# Substitutions in a minibinder against an Anaerococcus phosphoesterase

A phenylalanine on a β-strand marks the binding site on this Anaerococcus phosphoesterase, amid aliphatic side chains, tyrosines and polar loops. The target sequence may represent a single domain of the protein.

Target: MRILVTSDTHGDYHSIVNFIKKNHVDFMIHAGDYTSDAYNISKITGINYITVKGNNDYGDYKNPFEQIIPLGDNNILLVHGHKEGVYFSKEKLLQKALDYDCNIVIFGHTHTYFFDYLKDFNLYLLNPGSPTLPRDNKAGFVILEYDKKIKFNRIDLKKE

Starting binder, 92 residues: MADRDDDFSPEYLRLLRRLREANREFNEAGDRDLAGFRRAVRRVDELADSADEEDFELLLRAAAREARENPGVTIFYLALLARQVERERAAQ

Modelled complex:
């Protein structure tokens, strides 16, 4: 199973739609800014999705600020990261994941690709960055592959 | 005229509604309702695990259809996709 993980699309989702049209994707996880982008991608491509509200999703009354997502023997914590202060520290984010018994954390907000495995907590920590407004020159997103085991594959979009 | 929603078991639809409700309560209440959310997910998982292949495919189609409009059902739909992968590997 192939899950497209993205965030911080900020009204420009054409690269995501183009990828889904050319590559097999079963599901999308979108970490906010904007939740309407996740809706529009799904409307165009037909794939189902989960999203959470970011700091710029103030008109959305349908989606939550955080979500726990079961995936086999895994539990994913999905947040945008603005309420957890991820610009300054990942400590609140990590504490929330431990409190919710989550072993995968997906967040956004910083527009920066970040991936780490925290061995002491058996926990994956992922920010897919932004496909459109990267702050680290790494435009792209991530494919989470599930085949009883999980694997994360970075998709780098070239600048035009 | 004919409503294809009649193809889904009333029991499965009731459990999907329970998952949606538990998810809403969790998201509104924070950690207060985490145990309730986990119980709802576990009950739905138990139903999925006990389903034969015909009932599982019906449940998967029902979840996929409803998931377009209901975030709680979308969570369950992803969980069912994961179990479909596991069933396919076990059949090899």
């Amino acid at each position: 199973m192939r899950i497209l993980v993205t965030s911080d699309t900020h009204g420009d989702y054409h690269s995501i739609v183009n990828f889904i049209k050319k590559n097999h994707v079963d599901f999308m996880i979108h970490a906010g800014d904007y939740t309407s982008d996740a809706y529009n991608i799904s409307k165009i491509t037909g794939i189902n999705y989960i999203t959470v509200k970011g700091n710029n999703d103030y008109g959305d009354y349908k989606n939550p600020f955080e979500q726990i997502i079961p995936l086999g023997d895994n539990n994913i914590l999905l947040v945008h990261g603005h309420k957890e202060g991820v610009y300054f520290s990942k400590e609140k984010l990590l504490q929330k994941a431990l409190d919710y018994d989550c072993n995968i954390v997906i967040f956004g907000h910083t527009h920066t690709y970040f991936f780490d495995y925290l061995k002491d907590f058996n926990l994956y920590l992922l920010n897919p960055g932004s496909p459109t407004l990267p702050r680290d020159n790494k435009a792209g997103f991530v494919i989470l592959e599930y085949d009883k085991k999980i694997k994360f594959n970075r998709i780098d979009l070239k600048k035009e | 005229m004919a409503d294809r929603d009649d193809d889904f078991s009333p029991e499965y639809l009731r459990l999907l509604r329970r998952l949606r409700e538990a998810n809403r309560e969790f998201n509104e209440a924070g950690d207060r309702d985490l145990a309730g959310f986990r119980r709802a997910v576990r009950r739905v998982d138990e139903l999925a695990d006990s389903a034969d292949e015909e009932d599982f495919e019906l449940l998967l189609r029902a979840a996929a259809r409803e998931a377009r409009e209901n975030p709680g059902v979308t969570i369950f739909y992803l969980a069912l996709l994961a179990r479909q992968v596991e069933r396919e590997r076990a059949a090899q």

All structures and effects on binding described here are computed from predicted complexes, not measured.

At the start, binder helix 4 lies across target M1, I3, F27, I50 and L71 and extends to Y146 and D147. Helices 1 and 2 meet a neighboring patch around target Q67, I68, P70 and Y100.

## L78K, L81N and V85D

The mutant combining L78K, L81N and V85D ranks far lower than the starting design. All three original helix 4 side chains touch target M1, and binder L78 also meets target I3, F27 and L71. The mutant cannot be placed reliably, probably because polar groups suit this nonpolar surface poorly.

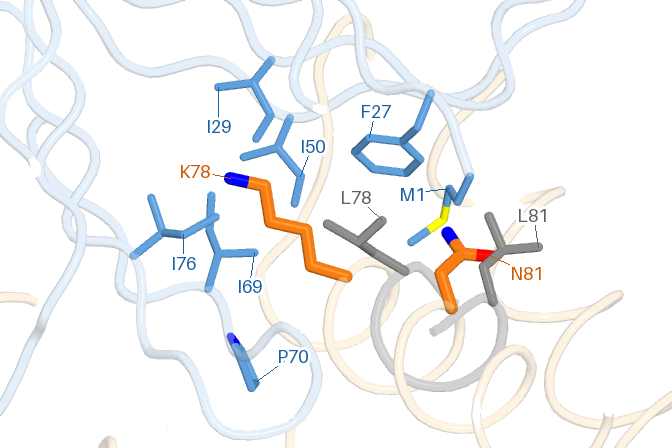
L78K and L81N overlaid on the earlier pose near target M1 and F27, with old side chains gray, new ones orange and target residues blue. Each close-up shows one of several predicted models, with close polar atoms joined by dashes; the text follows the consensus of the predictions, so the two can differ.

## R68Y

R68Y leaves predicted affinity about the same. The helix 3 arginine only grazes target N48, and the tyrosine just brushes target N48 and K62, so neither appears to contribute much.

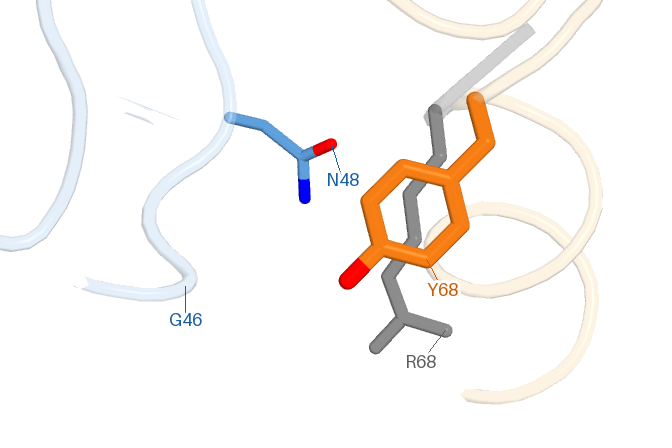
R68Y near target G46 and N48.

## F37R

With F37R, the binder ranks about level with the start. Like the phenylalanine, this helix 2 arginine rests against target I68, and it adds packing and a hydrogen bond to the backbone at target Y100. Binder T74 meanwhile loses target F27 and I50, which may offset the gain.

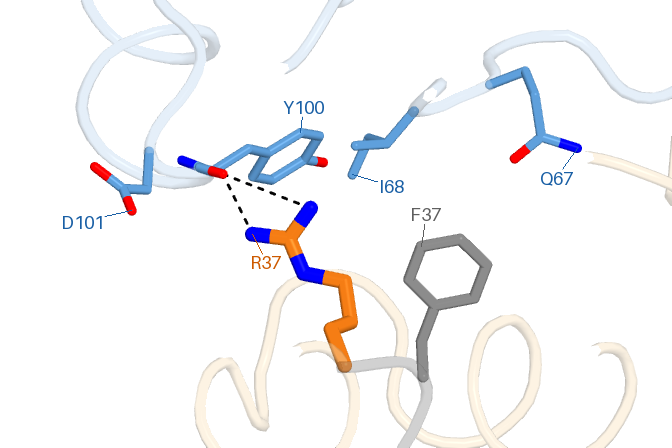
F37R beside target I68 and Y100.

## D31I, F37Y and V41L

Together, D31I, F37Y and V41L are computed to be roughly neutral. Binder loop position 31, previously without a stable partner, now lies against target E66, Q67 and I68. On helix 2, Y37 keeps the contact with target I68 and hydrogen-bonds to its backbone, while L41 meets target P70 as valine did. The added contacts bring no clear benefit, and the start remains the running best.

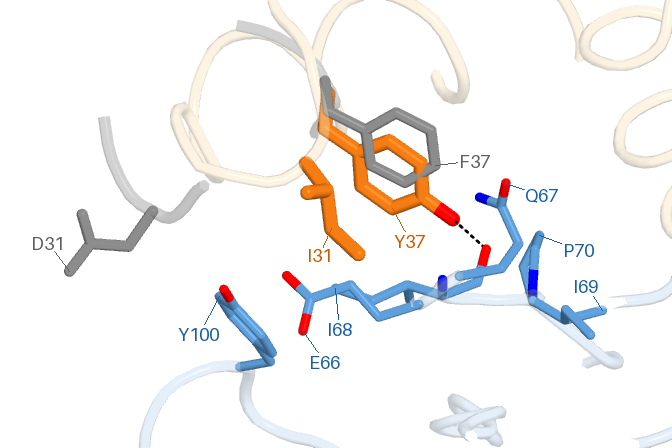
F37Y and D31I near target E66, Q67 and I68.

## L78V

Predicted affinity falls with L78V. Leucine reaches target M1, I3, F27 and L71, whereas valine meets only target F27 and I69. The shorter, β-branched side chain probably fills this hydrophobic patch less well, and it is generally less suited to a helix.

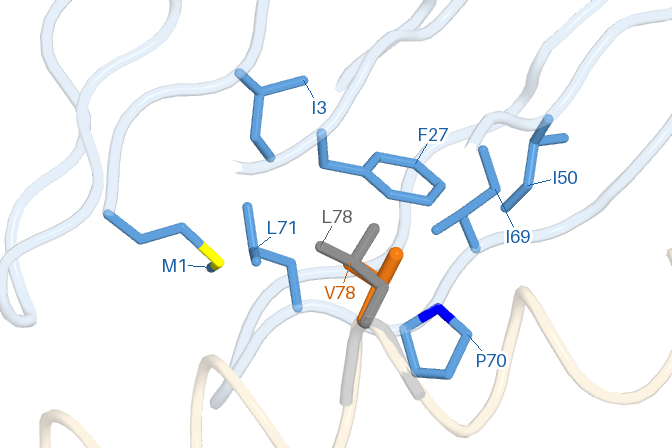
L78V among target M1, I3, F27, I69 and L71.

## A64I, L78Y and L81D

A64I, L78Y and L81D give a mutant expected to be a far weaker binder. Beforehand, A64 on helix 3 only skims target N48, while binder L78 and L81 cover the patch around target M1. No dependable complex is predicted afterward. An oversized tyrosine or a charge beside methionine could be responsible, but this mutant does not separate the substitutions.

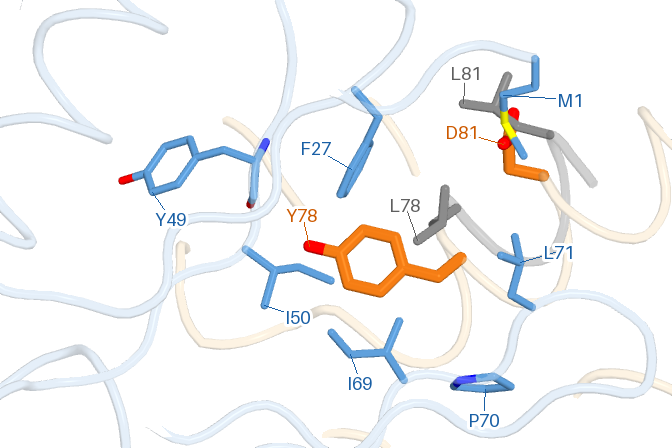
L78Y and L81D overlaid on the earlier pose near target M1, F27 and L71.

## T74A

T74A ranks higher and becomes the running best. The helix 4 threonine presses against target F27 and I50, whereas alanine only lightly touches these and target Y49. On helix 3, A67 gains contact with target N48, and R68 meets target Y39 and hydrogen-bonds to target S42. Removing a branched, partly polar side chain may let the binder settle more comfortably.

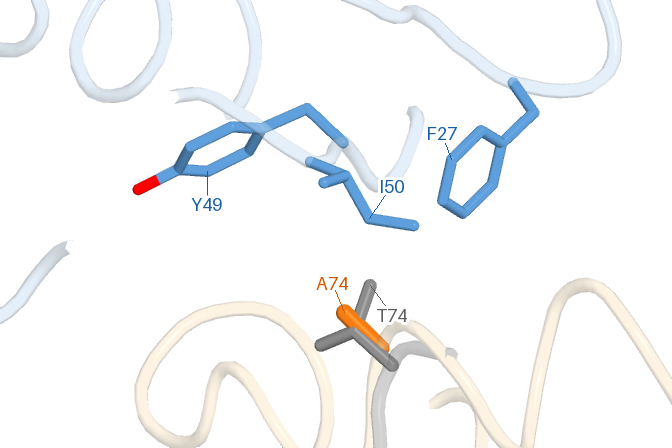
T74A facing target F27, Y49 and I50.

## L81D

Adding L81D to the T74A design is computed to be strongly unfavorable. The leucine lies against target M1, and with aspartate there is no trustworthy binding arrangement. This substitution is damaging on its own, plausibly because it trades hydrophobic contact for a carboxylate near nonpolar target M1 and acidic target D26.

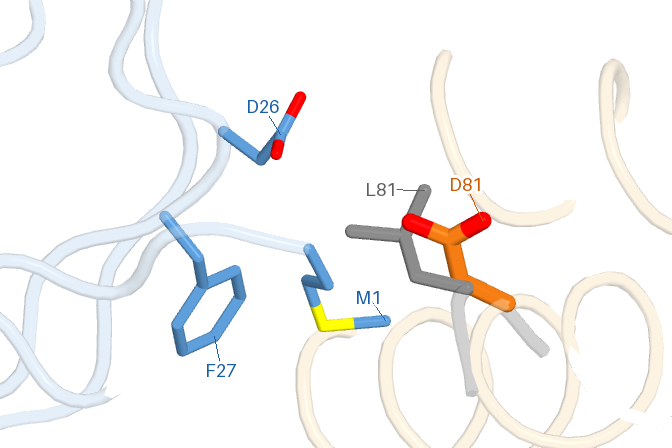
L81D near target M1, D26 and F27.

## D31I, F37Y and V41L on the T74A background

Predicted affinity rises when D31I, F37Y and V41L join T74A, and all four are carried forward as the running best. Unlike the aspartate, binder I31 nestles against target E66, I68 and Y100. Binder Y37 retains the ring's contact with target I68 and adds hydrogen bonds to that residue's backbone and to target Q67. Binder L41 stays on target P70, while the helix 3 contacts gained with T74A disappear.

The same trio is neutral on the starting design, where it lacks the I31 contact with target Y100 and the Y37 bond to target Q67. Alanine at binder position 74 may permit a fit that makes better use of these side chains.

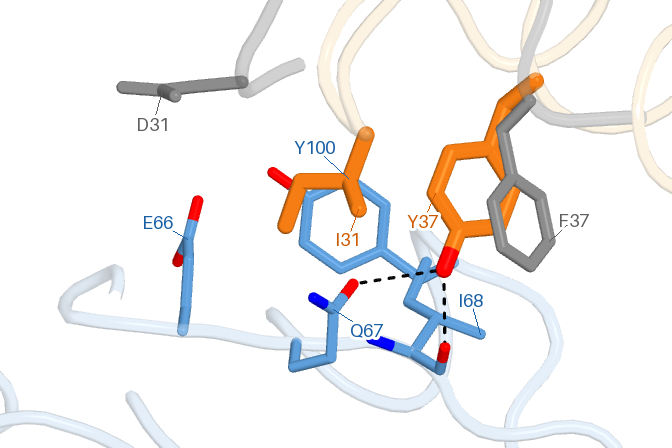
D31I and F37Y near target E66, Q67, I68 and Y100, with the old binder overlaid on the new pose.

## A2S, E46R and A67G

The A2S, E46R and A67G mutant ranks alongside the running best and is not kept. Binder positions 2, in a loop, and 46, on helix 2, make no lasting target contact before or after. On helix 3, alanine and glycine alike only graze target N48.

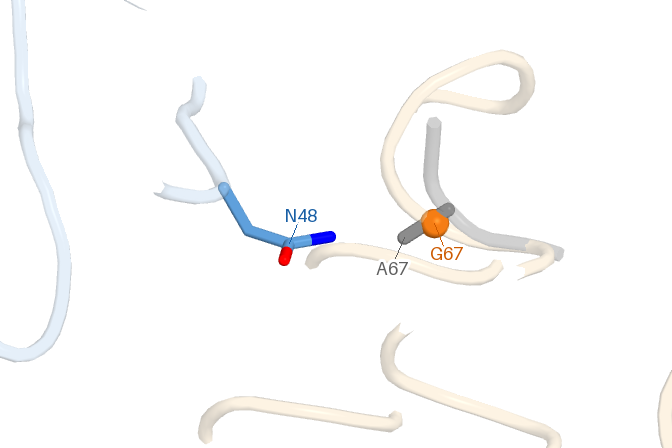
A67G near target N48.

## Y77D, A79L and A82I

Predicted affinity is far lower with Y77D, A79L and A82I, all on helix 4. Binder Y77 lies on target F27 and N48; aspartate still touches the former and hydrogen-bonds to the latter. Binder position 79 stays marginal to target P70, and I82 adds target M1 and L71 to alanine's contact with target Y146.

However, binder I75 loses target Q67 and binder L78 loses target L71. Extra bulk may displace the helix, or a charge may be a poor replacement for the aromatic ring.

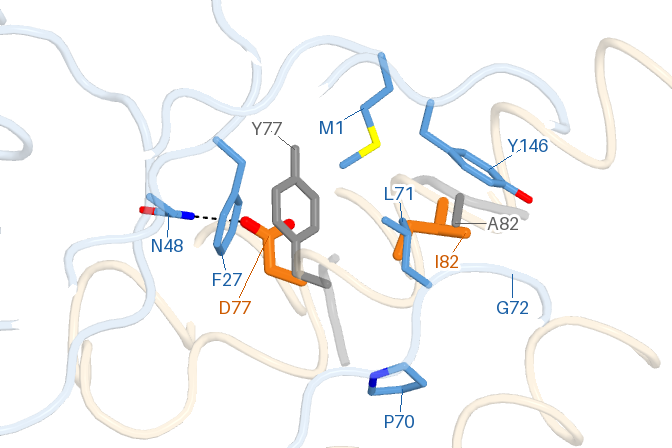
A82I and Y77D near target M1, F27, N48, L71 and Y146.

## I75S

I75S ranks far lower than the running best. This helix 4 isoleucine spans target I50, Q67 and P70, while serine offers only a hydrogen bond to target Q67, and binder Y37 loses its own bond to that residue. The new polar contact apparently cannot replace the nonpolar bulk.

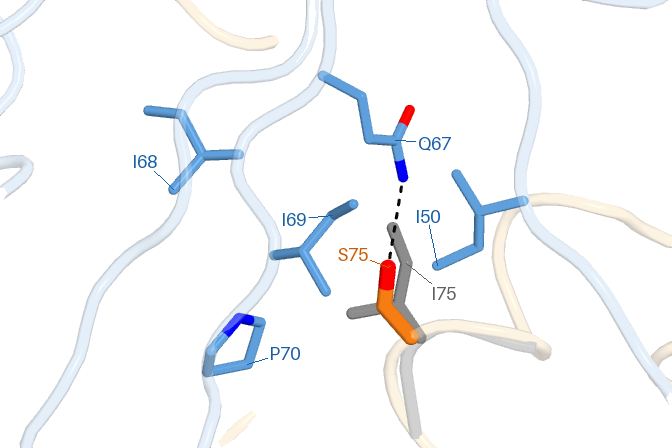
I75S among target I50, Q67 and P70.

## A64S

A64S has little effect on predicted affinity and is not retained. The helix 3 backbone already hydrogen-bonds to target N48, and serine adds a side-chain bond. Such a bond may gain little over those that both groups can make with water.

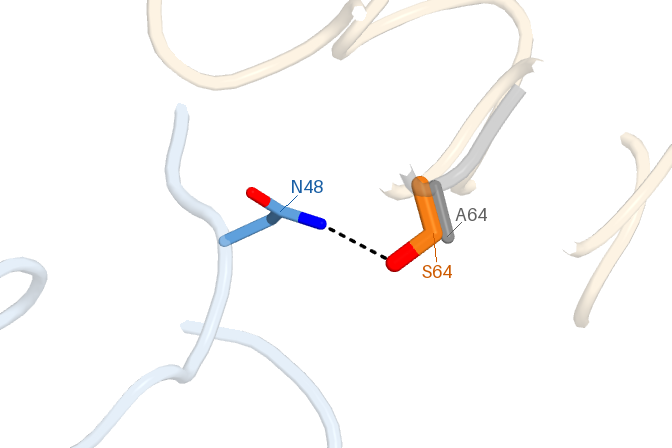
A64S beside target N48.

## I31G

The I31G mutant is expected to be a weaker binder. Isoleucine covers target E66, I68 and Y100, but glycine scarcely reaches E66 and Y100. Binder Y37 also stops packing against target I68, though binder L34 starts to. This isolates a contribution from I31, probably through packing and perhaps through a less flexible loop.

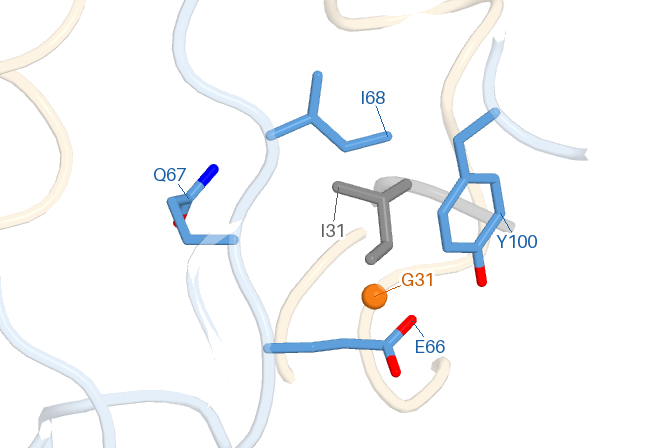
I31G near target E66, I68 and Y100.

## D7E

D7E is computed to be about neutral, leaving the running best in place. Neither acidic side chain makes a persistent target contact from this binder loop.

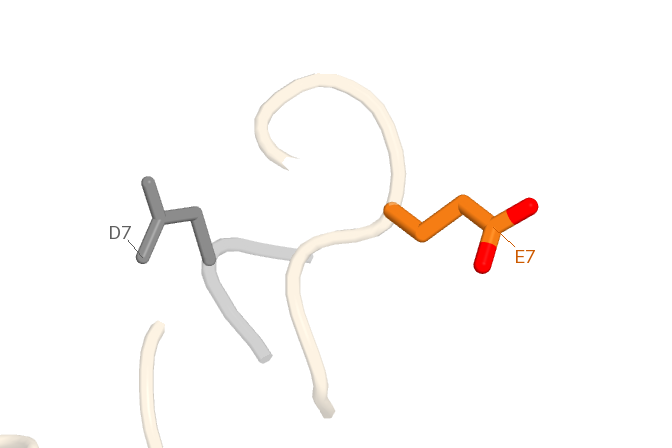
D7E with the old binder overlaid on the new pose and no target residue close enough to draw.

## Y37R, I75L and V85I

Y37R, I75L and V85I together lower predicted affinity. Binder R37 preserves the hydrogen bonds to target Q67 and the I68 backbone but loses the packing against I68. Binder L75 trades target P70 for I69, and binder I85 adds target M1 to Y146 and D147. Elsewhere, binder I31 loses target Y100 and binder E86 loses its bond to target Y146. These losses may explain the decline, though no single substitution can be blamed.

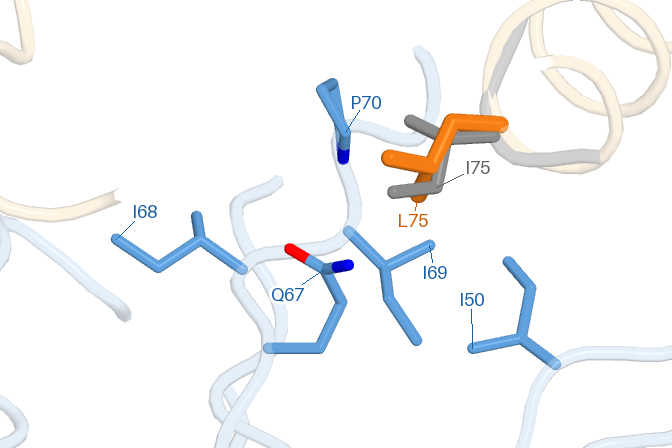
I75L among target I50, Q67, I69 and P70.

## Y37V, A74W and L81E

With Y37V, A74W and L81E, the binder ranks far lower. The original residues engage target Q67 and I68, F27, and M1, respectively, and the mutant has no reliably predicted placement. Valine cannot make tyrosine's hydrogen bonds, tryptophan may crowd target F27, and glutamate repeats the charge of L81D. Any of these could contribute.

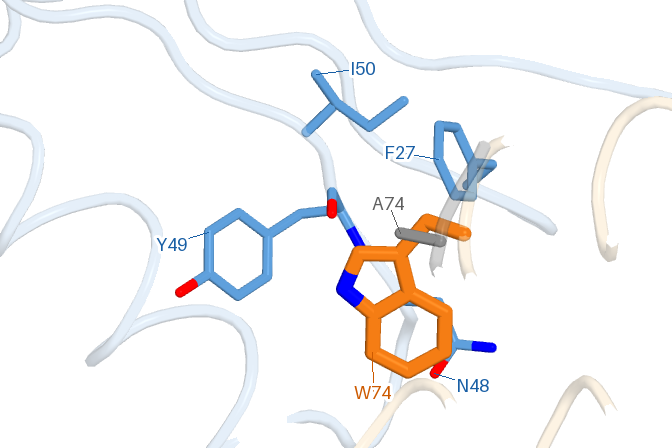
A74W near target F27, N48, Y49 and I50.

## The design with D31I, F37Y, V41L and T74A

The best design overall carries D31I, F37Y, V41L and T74A. It ranks far higher than the start, and its interface is predicted with confidence.

Final binder: MADRDDDFSPEYLRLLRRLREANREFNEAGIRDLAGYRRALRRVDELADSADEEDFELLLRAAAREARENPGVAIFYLALLARQVERERAAQ

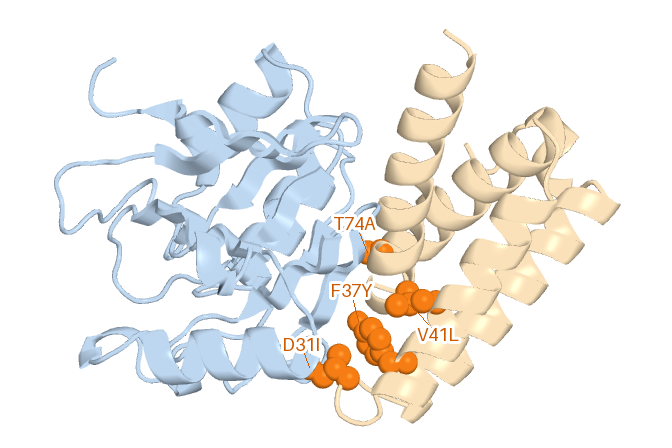
The final complex, with the target pale blue, the binder pale orange and side chains that differ from the start as orange spheres.

## What this target wants from a binder

The predictions favor a hydrophobic face on helix 4: leucine at binder position 78 for target M1, I3, F27 and L71, leucine at 81 for target M1, and isoleucine at 75 for target I50, Q67 and P70. Alanine is preferred to threonine at binder position 74, beside target F27. Binder Y77, A82 and V85 extend this face, although none is tested alone.

Around target I68 and Y100, the predictions favor a nonpolar isoleucine at binder position 31, with a tyrosine that both packs and hydrogen-bonds at 37 and leucine at 41. This combination helps only once A74 is present. Binder R32, R38 and R89 form modelled salt bridges with target E66, D101 and D147, respectively, whose importance is untested.

Substitutions away from the interface or at the edge of helix 3 make little computed difference. The predictions argue against shrinking binder I31, I75 or L78, and against placing charge on the hydrophobic face of helix 4, most clearly an acidic residue at position 81.